The surface this binder covers on low molecular weight protein arginine phosphatase, here from Bacillota, is mostly loops, flanked by the exposed faces of a few helices. Enzymes of this family remove phosphate using a cysteine in a conserved loop near the N-terminus, and part of that loop lies in the patch. Structures and outcomes alike are model predictions here, and nothing has been measured, so whether any design really binds is unknown.

Target sequence: MEEMKKLLFVCSGNTCRSPLAKVLAERIFQEEGLEGWEIDSAGTAALHGMSASRQAMSAASALELDLSAHQSKPLTQEAVSRADLILVMTAAHKKVVLSLVPQAAGKVYTVAELAGAAGDIADPFGGSVALYLEVARELQKHLKTIARQLKTNGLPRRGSALDKEEEGRREVKDENSTGQ

Starting binder: MINKKYKKILIKFIINEIRKYQRKIRKIRRKRRKSKGKGKEELDKQLKQLIKRLRQYEQRLYIVLSSQ

The predicted pose of the binder on its target:
């Protein structure tokens, strides 16, 4: 039986950025013809059972997406371990995820990083619906890039020790960086 | 079960989030004092939301500090 690949989005409270990213990715993956993905979200500092913020719901609605069923949940070791790809909003989130499950290093990226961009996805909380829409459109742009990369190349291949640094990689050849 | 290294990193992360929201609240309070009418009402809404979020992070911190 073909197993679904699991994508997990992570932010702090799981009421704004990661629920938006989840519903955006669900639509974008379908539009790009990227099949076989189950998409979920969690928060590094989330409480259980909180609704998406009103501004996040308004921004989603303006993009014809629905967050009304969303309930927040904390990030768990099980969720990290089960995921095939983990996309976090900030470098600080990445650090927390890797402290929970260090062996996840090869599958945790910031959204911007995996999309080939710099920086973090800013926390819009406390701002206007317009700010939430800016964040949602930034996520949309990155997720379109990511979906196309996943469709063409499959899961990203970080390798192992070579990704830590160039510290011990004077060896000119290595099979981890090549798909031979 | 939360291991010791993860617990320390998580506590620091949550404290940093709390400090970010405290700074946002102070900035909005300063702007609010100089505002009138609809501008002040909008800042009041922002302030209420920020305070509620700060309380949620404080609650999460308490839960993590109390866990074994």

Three target regions matter. One is greasy, with A45, L47 and M50 in or near a loop and V96 and L100 on a helix. The second is the small, polar loop of S12, G13 and T15. The third is the stretch from D123 to G127, which offers an acid, an aromatic ring and bare glycine backbone. The binder is a 68-residue pair of helices. Helix 1 lays Y6, I9, F13, I14, E17 and Y21 on the target, and helix 2 adds Q49, L50, R53, Q56, Y57, Q59 and R60. Each trial mutates the template, which is the best-ranked design so far and changes only when a trial ranks higher.

Trial 1 makes L10Y/F13W/R60M/I63V. In the template, F13 sits in the middle of helix 1 against target S12, T44, A92, H93 and V96, while R60 on helix 2 lies on target A45. L10 and I63 make only light contact, with target T44 and V96 and with target L47. Predicted affinity falls steeply, and the template stays. The model no longer settles on one placement of the binder, so no new contacts can be read. Added bulk at 10 and 13 may crowd the interface, but the four mutations cannot be separated.

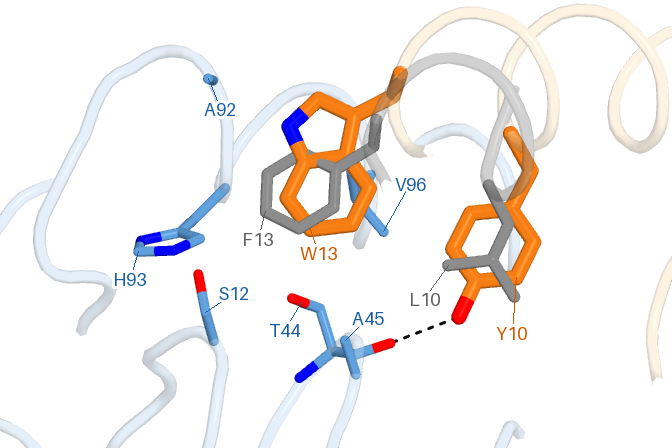
F13W and L10Y, with the old side chains in gray, the new ones in orange and target residues including T44, H93 and V96 in blue. In every panel, a dashed line is a polar contact in that particular model; only those that persist from model to model count as bonds in the text.

Trial 2 makes L10I/Y57L. L10 grazes target T44 and V96, while Y57 on helix 2 lies against target S12 and A45. The pair is a poorer predicted binder, and the template is kept. I10 touches what L10 touched, but L57 only grazes target A45 and leaves S12. A likely reason is that leucine lacks tyrosine's large, partly polar ring.

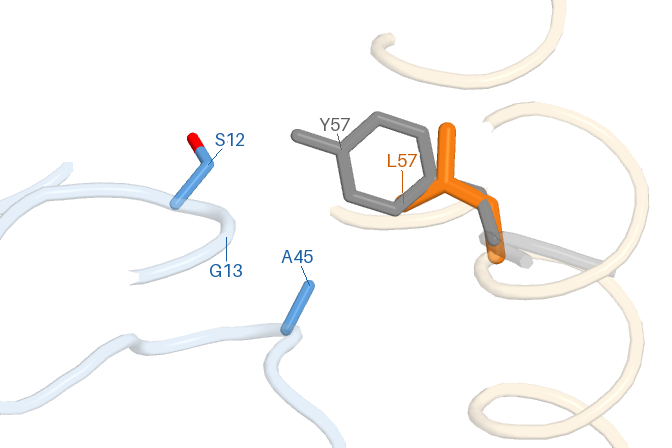
Y57L, drawn with target residues S12, G13 and A45.

Trial 3 makes Y21F/R53F. Y21, in helix 1, hydrogen-bonds to target D123 and lies on target F125; R53, in helix 2, hydrogen-bonds to target T15 and also rests on F125. This design ranks lower, so the template does not change. Both new phenylalanines stay on target F125, but both hydrogen bonds are gone. The probable cost is polarity: phenylalanine's side chain has no group to hydrogen-bond with D123 or T15.

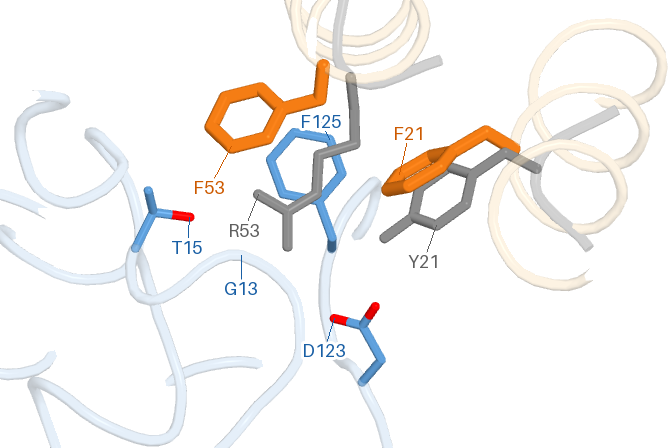
R53F and Y21F, drawn with target residues G13, T15, D123 and F125.

Trial 4 makes E17Q/Y21M. E17 sits one helical turn before Y21, its negative charge near that of target D123, and Y21 has the D123 and F125 contacts already described. The combination is predicted to be damaging, and the template holds. Q17 removes the like charges but only grazes target S12. M21 keeps F125 and loses the hydrogen bond to D123, which may outweigh any electrostatic relief.

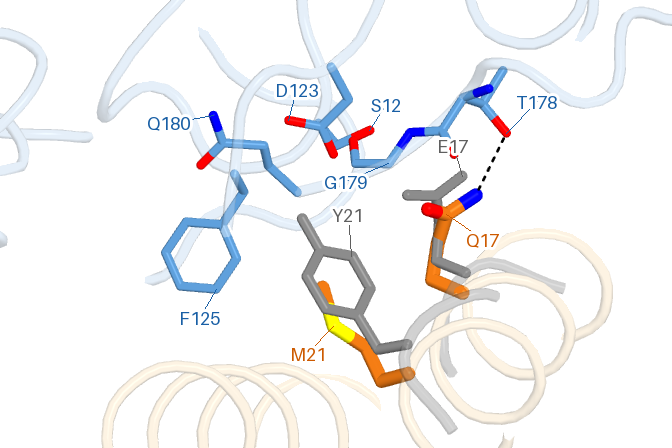
Y21M and E17Q, drawn with target residues including S12, D123 and F125.

Trial 5 makes F13Y/Q46E/L50I/R53Y. F13 and R53 have the contacts given above; on helix 2, Q46 grazes target G126 and L50 lies on target F125 and G126. Predicted affinity drops by a large margin, leaving the template in place. Y13 hydrogen-bonds to the backbone of target A92 but leaves S12 and T44, E46 merely grazes target R54, I50 has no lasting contact, and Y53 moves to target M50. The unchanged Y21 also loses D123. The fall probably reflects this broad loss of contact, not one mutation.

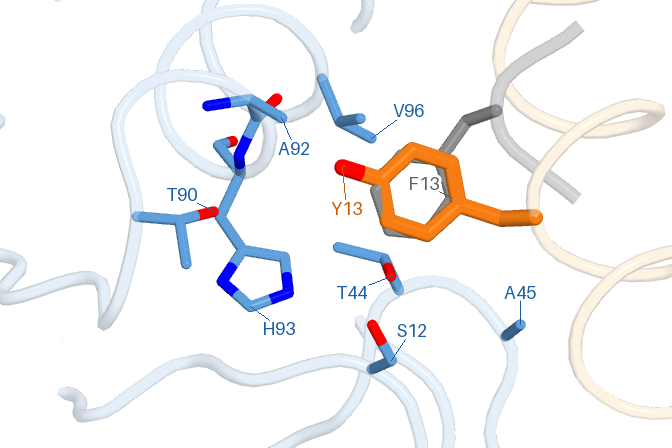
F13Y, drawn with target residues including S12, T44, A92, H93 and V96.

Trial 6 makes E17S/K24R/Q46F/L50F. E17 is near target D123, K24 at the far end of the helix 1 contacts grazes D123 and F125, Q46 grazes G126, and L50 lies on F125 and G126. The result ranks lower, and the template remains. F50 keeps its predecessor's contacts and F46 still only grazes G126, but S17 and R24 touch nothing lastingly, and Q49 loses a hydrogen bond to target Q55. These modest losses explain the outcome only in part.

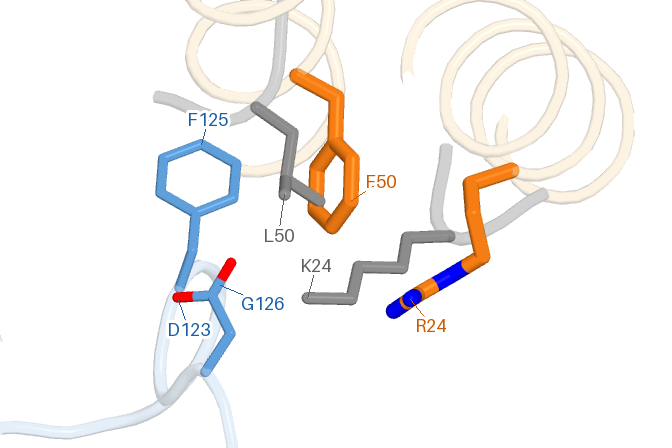
L50F and K24R, drawn with target residues D123, F125 and G126.

Trial 7 makes Q56N/Q59K. Both glutamines sit late in helix 2, against target L47. Here predicted affinity rises, and the double mutant becomes the template. N56 and K59 still lie against L47, and the unchanged Q46 gains a hydrogen bond to the backbone of target G126. The contacts hardly explain the gain, and neither mutation can be credited alone.

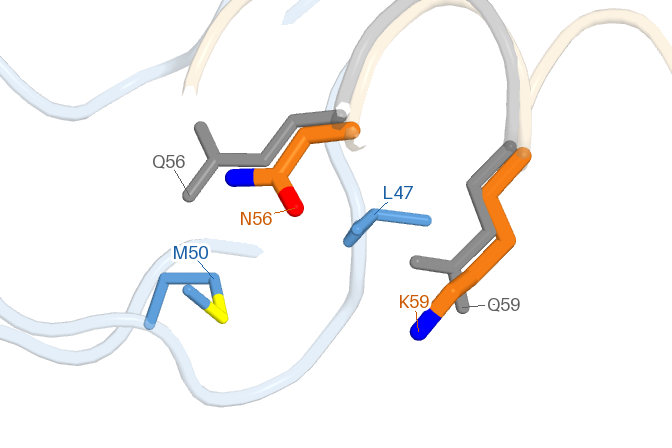
Q56N and Q59K, drawn with target residues L47 and M50.

Trial 8 makes I9V/F13H/Y21M/Q46K on the new template. I9 lies on target V96 and S99, F13 on S12, T44, A45, A92, H93 and V96, and Y21 on F125 while bonded to D123; Q46 bonds to the G126 backbone. The design ranks far lower, and the template stands. V9 keeps only S99, H13 hydrogen-bonds to T44 and touches V96, and M21 and K46 make slight contact. As in trial 4, methionine cannot replace tyrosine's polar contact with D123, a plausible part of the loss.

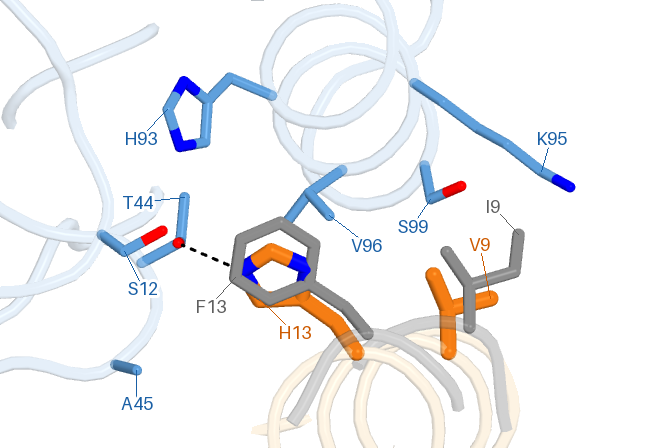
F13H and I9V, drawn with target residues including T44, H93, V96 and S99.

Trial 9 makes F13H/K45A/R53Q/E58Q. F13 has the broad contacts just listed, and R53 hydrogen-bonds to target T15 and lies on F125; K45 and E58, both on helix 2, have no lasting contact. This is a better predicted binder, and it becomes the template. H13 hydrogen-bonds to T44 and keeps V96, Q53 preserves both of R53's contacts, and A45 grazes target Q55. Elsewhere E17 bonds to target S12 and K24 to the D123 backbone, while Q46 and Q49 lose contacts. Histidine's polarity suits T44, but F13H also appeared in trial 8, so the gain belongs to the set.

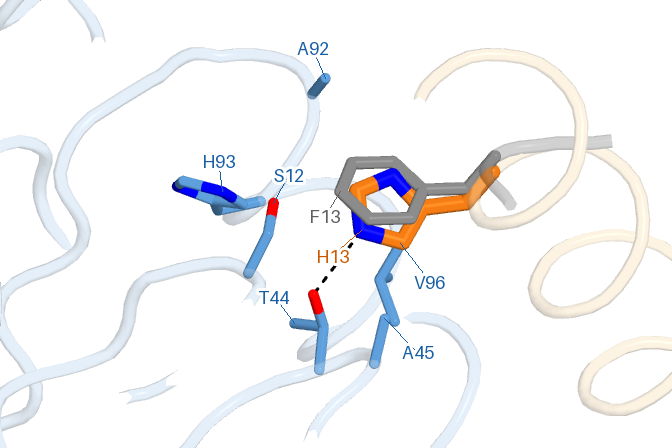
F13H, drawn with target residues including S12, T44, H93 and V96.

Trial 10 makes Y6F/K12R/Y21P/A45M. Y6, near the start of helix 1, lies on target S99 and L100; Y21 holds D123 and F125, A45 grazes Q55, and K12 touches nothing. Predicted affinity is much lower, so the template is retained. F6 keeps only L100, and P21 and M45 make no lasting contact. K20 and K24 also lose their links to D123. Proline's small, nonpolar side chain cannot replace tyrosine's contacts, a likely contributor.

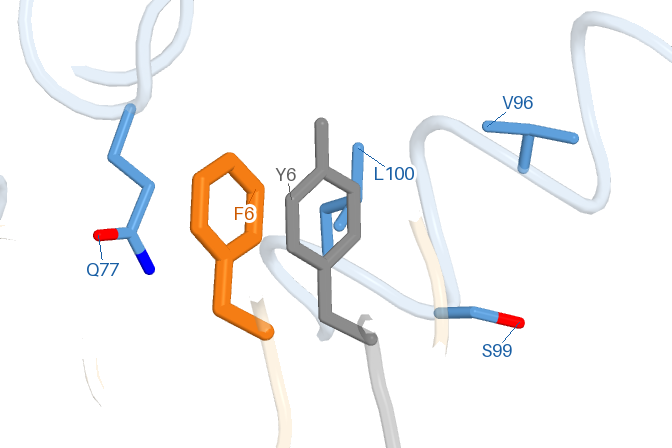
Y6F, drawn with target residues Q77, V96, S99 and L100.

Trial 11 makes H13T/R23Q/K24M/L50A. H13 bonds to target T44 and lies on V96, K24 pairs its positive charge with D123, L50 covers F125 and G126, and R23 is free of the target. The combination is predicted to be severely damaging, and the template survives. T13 only grazes its surroundings, M24 turns to F125 and G126, A50 reaches nothing, and the whole binder shifts. Lost size at 13 and 50 and lost charge at 24 probably all weaken the hold.

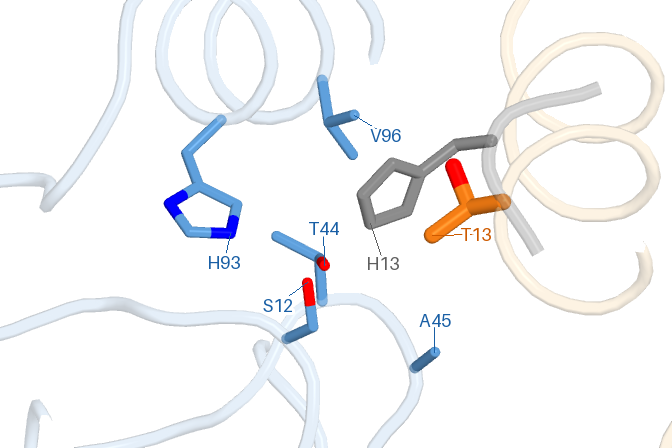
H13T, drawn with target residues S12, T44, A45, H93 and V96.

Trial 12 makes Q46S/Q53N. Q46 lies on target G127; Q53 bonds to T15 and rests on F125. The pair ranks lower and is not carried forward. S46 hydrogen-bonds to the G126 backbone, while N53 keeps F125 but loses T15. With contacts both gained and lost, the cause is unclear.

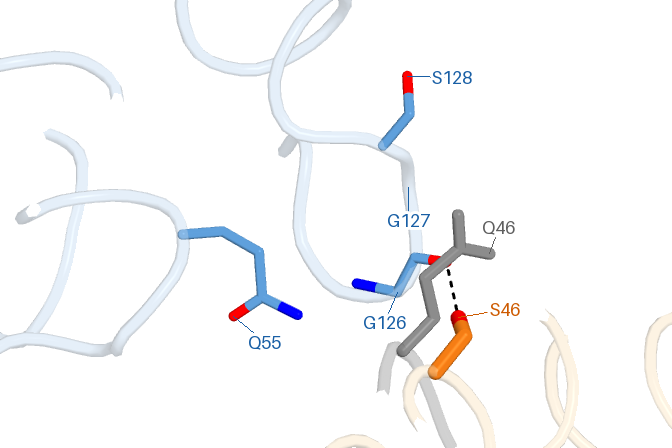
Q46S, drawn with target residues Q55, G126, G127 and S128.

Trial 13 makes I9V/R60K. I9 lies on target V96 and S99, and R60 on A45. Predicted affinity is essentially unchanged, and the template stays. V9 keeps its neighbors and adds K95; K60 reaches A45, L47 and the A46 backbone. Both swaps preserve character, greasy for greasy and positive for positive, which may be why they are tolerated. Q53 loses T15 here too, so that bond alone does not seem decisive.

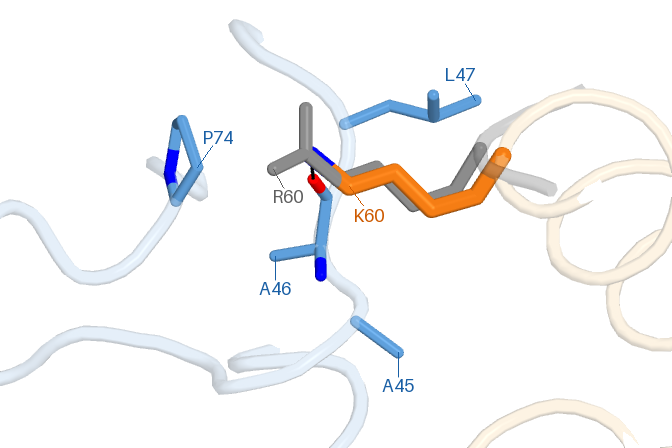
R60K, drawn with target residues A45, A46, L47 and P74.

Trial 14 makes Y21T/R60L. Y21 bonds to target D123 and lies on D123 and F125, and R60 rests on A45. This is a poorer predicted binder, and the template is unchanged. L60 gains L47 beside A45, but T21 has no lasting contact. Threonine is probably too small to stand in for tyrosine.

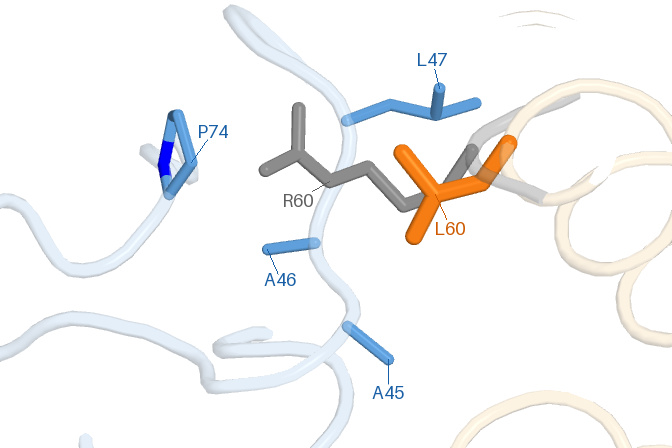
R60L, drawn with target residues A45, A46, L47 and P74.

Trial 15 makes Y6W/K12N/E17L/Q46T. Y6 lies on target S99 and L100, E17 bonds to S12 near D123, Q46 rests on G127, and K12 is free. Predicted affinity falls, and the template persists. W6 spreads over T76, Q77, L100 and V101, and T46 bonds to the G126 backbone, but L17 only grazes S12 and A45. Leucine's lack of polarity may cost the S12 contact, though K20 and K24 also lose bonds to D123.

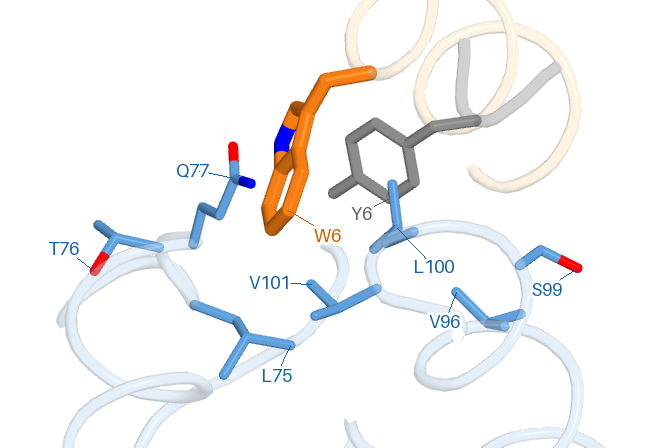
Y6W, drawn with target residues including T76, Q77, S99, L100 and V101.

Trial 16 makes N3S/I9V. N3, at the start of helix 1, touches nothing, and I9 lies on target V96 and S99. The design ranks about level with the template, which is not replaced. S3 remains free, and V9 keeps both contacts, presumably because valine is nearly as greasy as isoleucine and only slightly smaller.

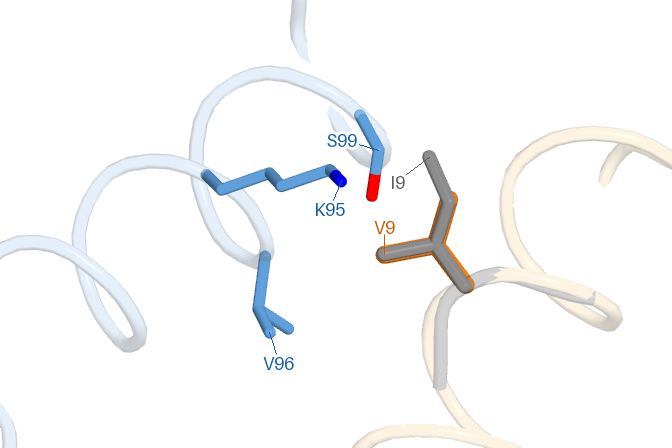
I9V, drawn with target residues K95, V96 and S99.

The best-ranked design overall is the one from trial 9, which carries F13H/K45A/R53Q/Q56N/E58Q/Q59K relative to the start.

Final binder: MINKKYKKILIKHIINEIRKYQRKIRKIRRKRRKSKGKGKEELDAQLKQLIKQLRNYQKRLYIVLSSQ

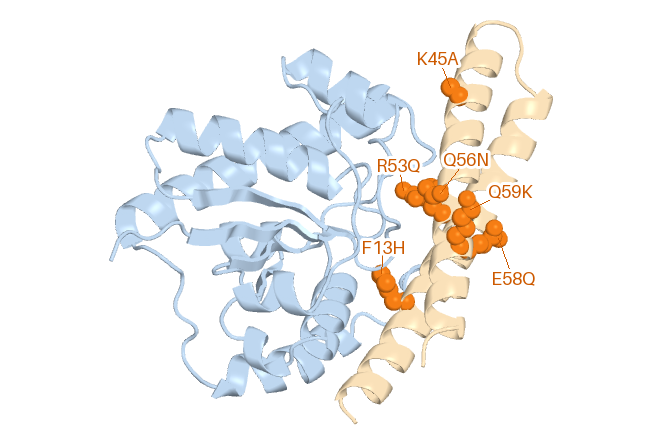
The whole final complex, with the target in pale blue, the binder in pale orange and the side chains that differ from the start as orange spheres.

What the predictions favor on this target is a polar, aromatic anchor facing D123 and F125. Y21 fills that role, and every trial replacing it, with F, M, P or T, ranks lower, though always alongside other mutations. Positive side chains at 20 and 24 suit the acid at D123. At 50, leucine covers F125 and G126, and I, F and A all appear in lower-ranked sets. Along the greasy helix, position 9 needs a modest branched side chain, either I or V, and Y6 is best left alone. Position 13 accepts histidine in the best design, while W, Y and T occur only in sets that fall far. At 53, Q works in that design, whereas F, Y and N come with losses. Near L47, N56 and K59 serve well together, and R60 can become lysine. The things to avoid are giving up polar contacts to D123, shrinking the side chain at 50, and changing many contact residues at once, which also hides the cause of any loss.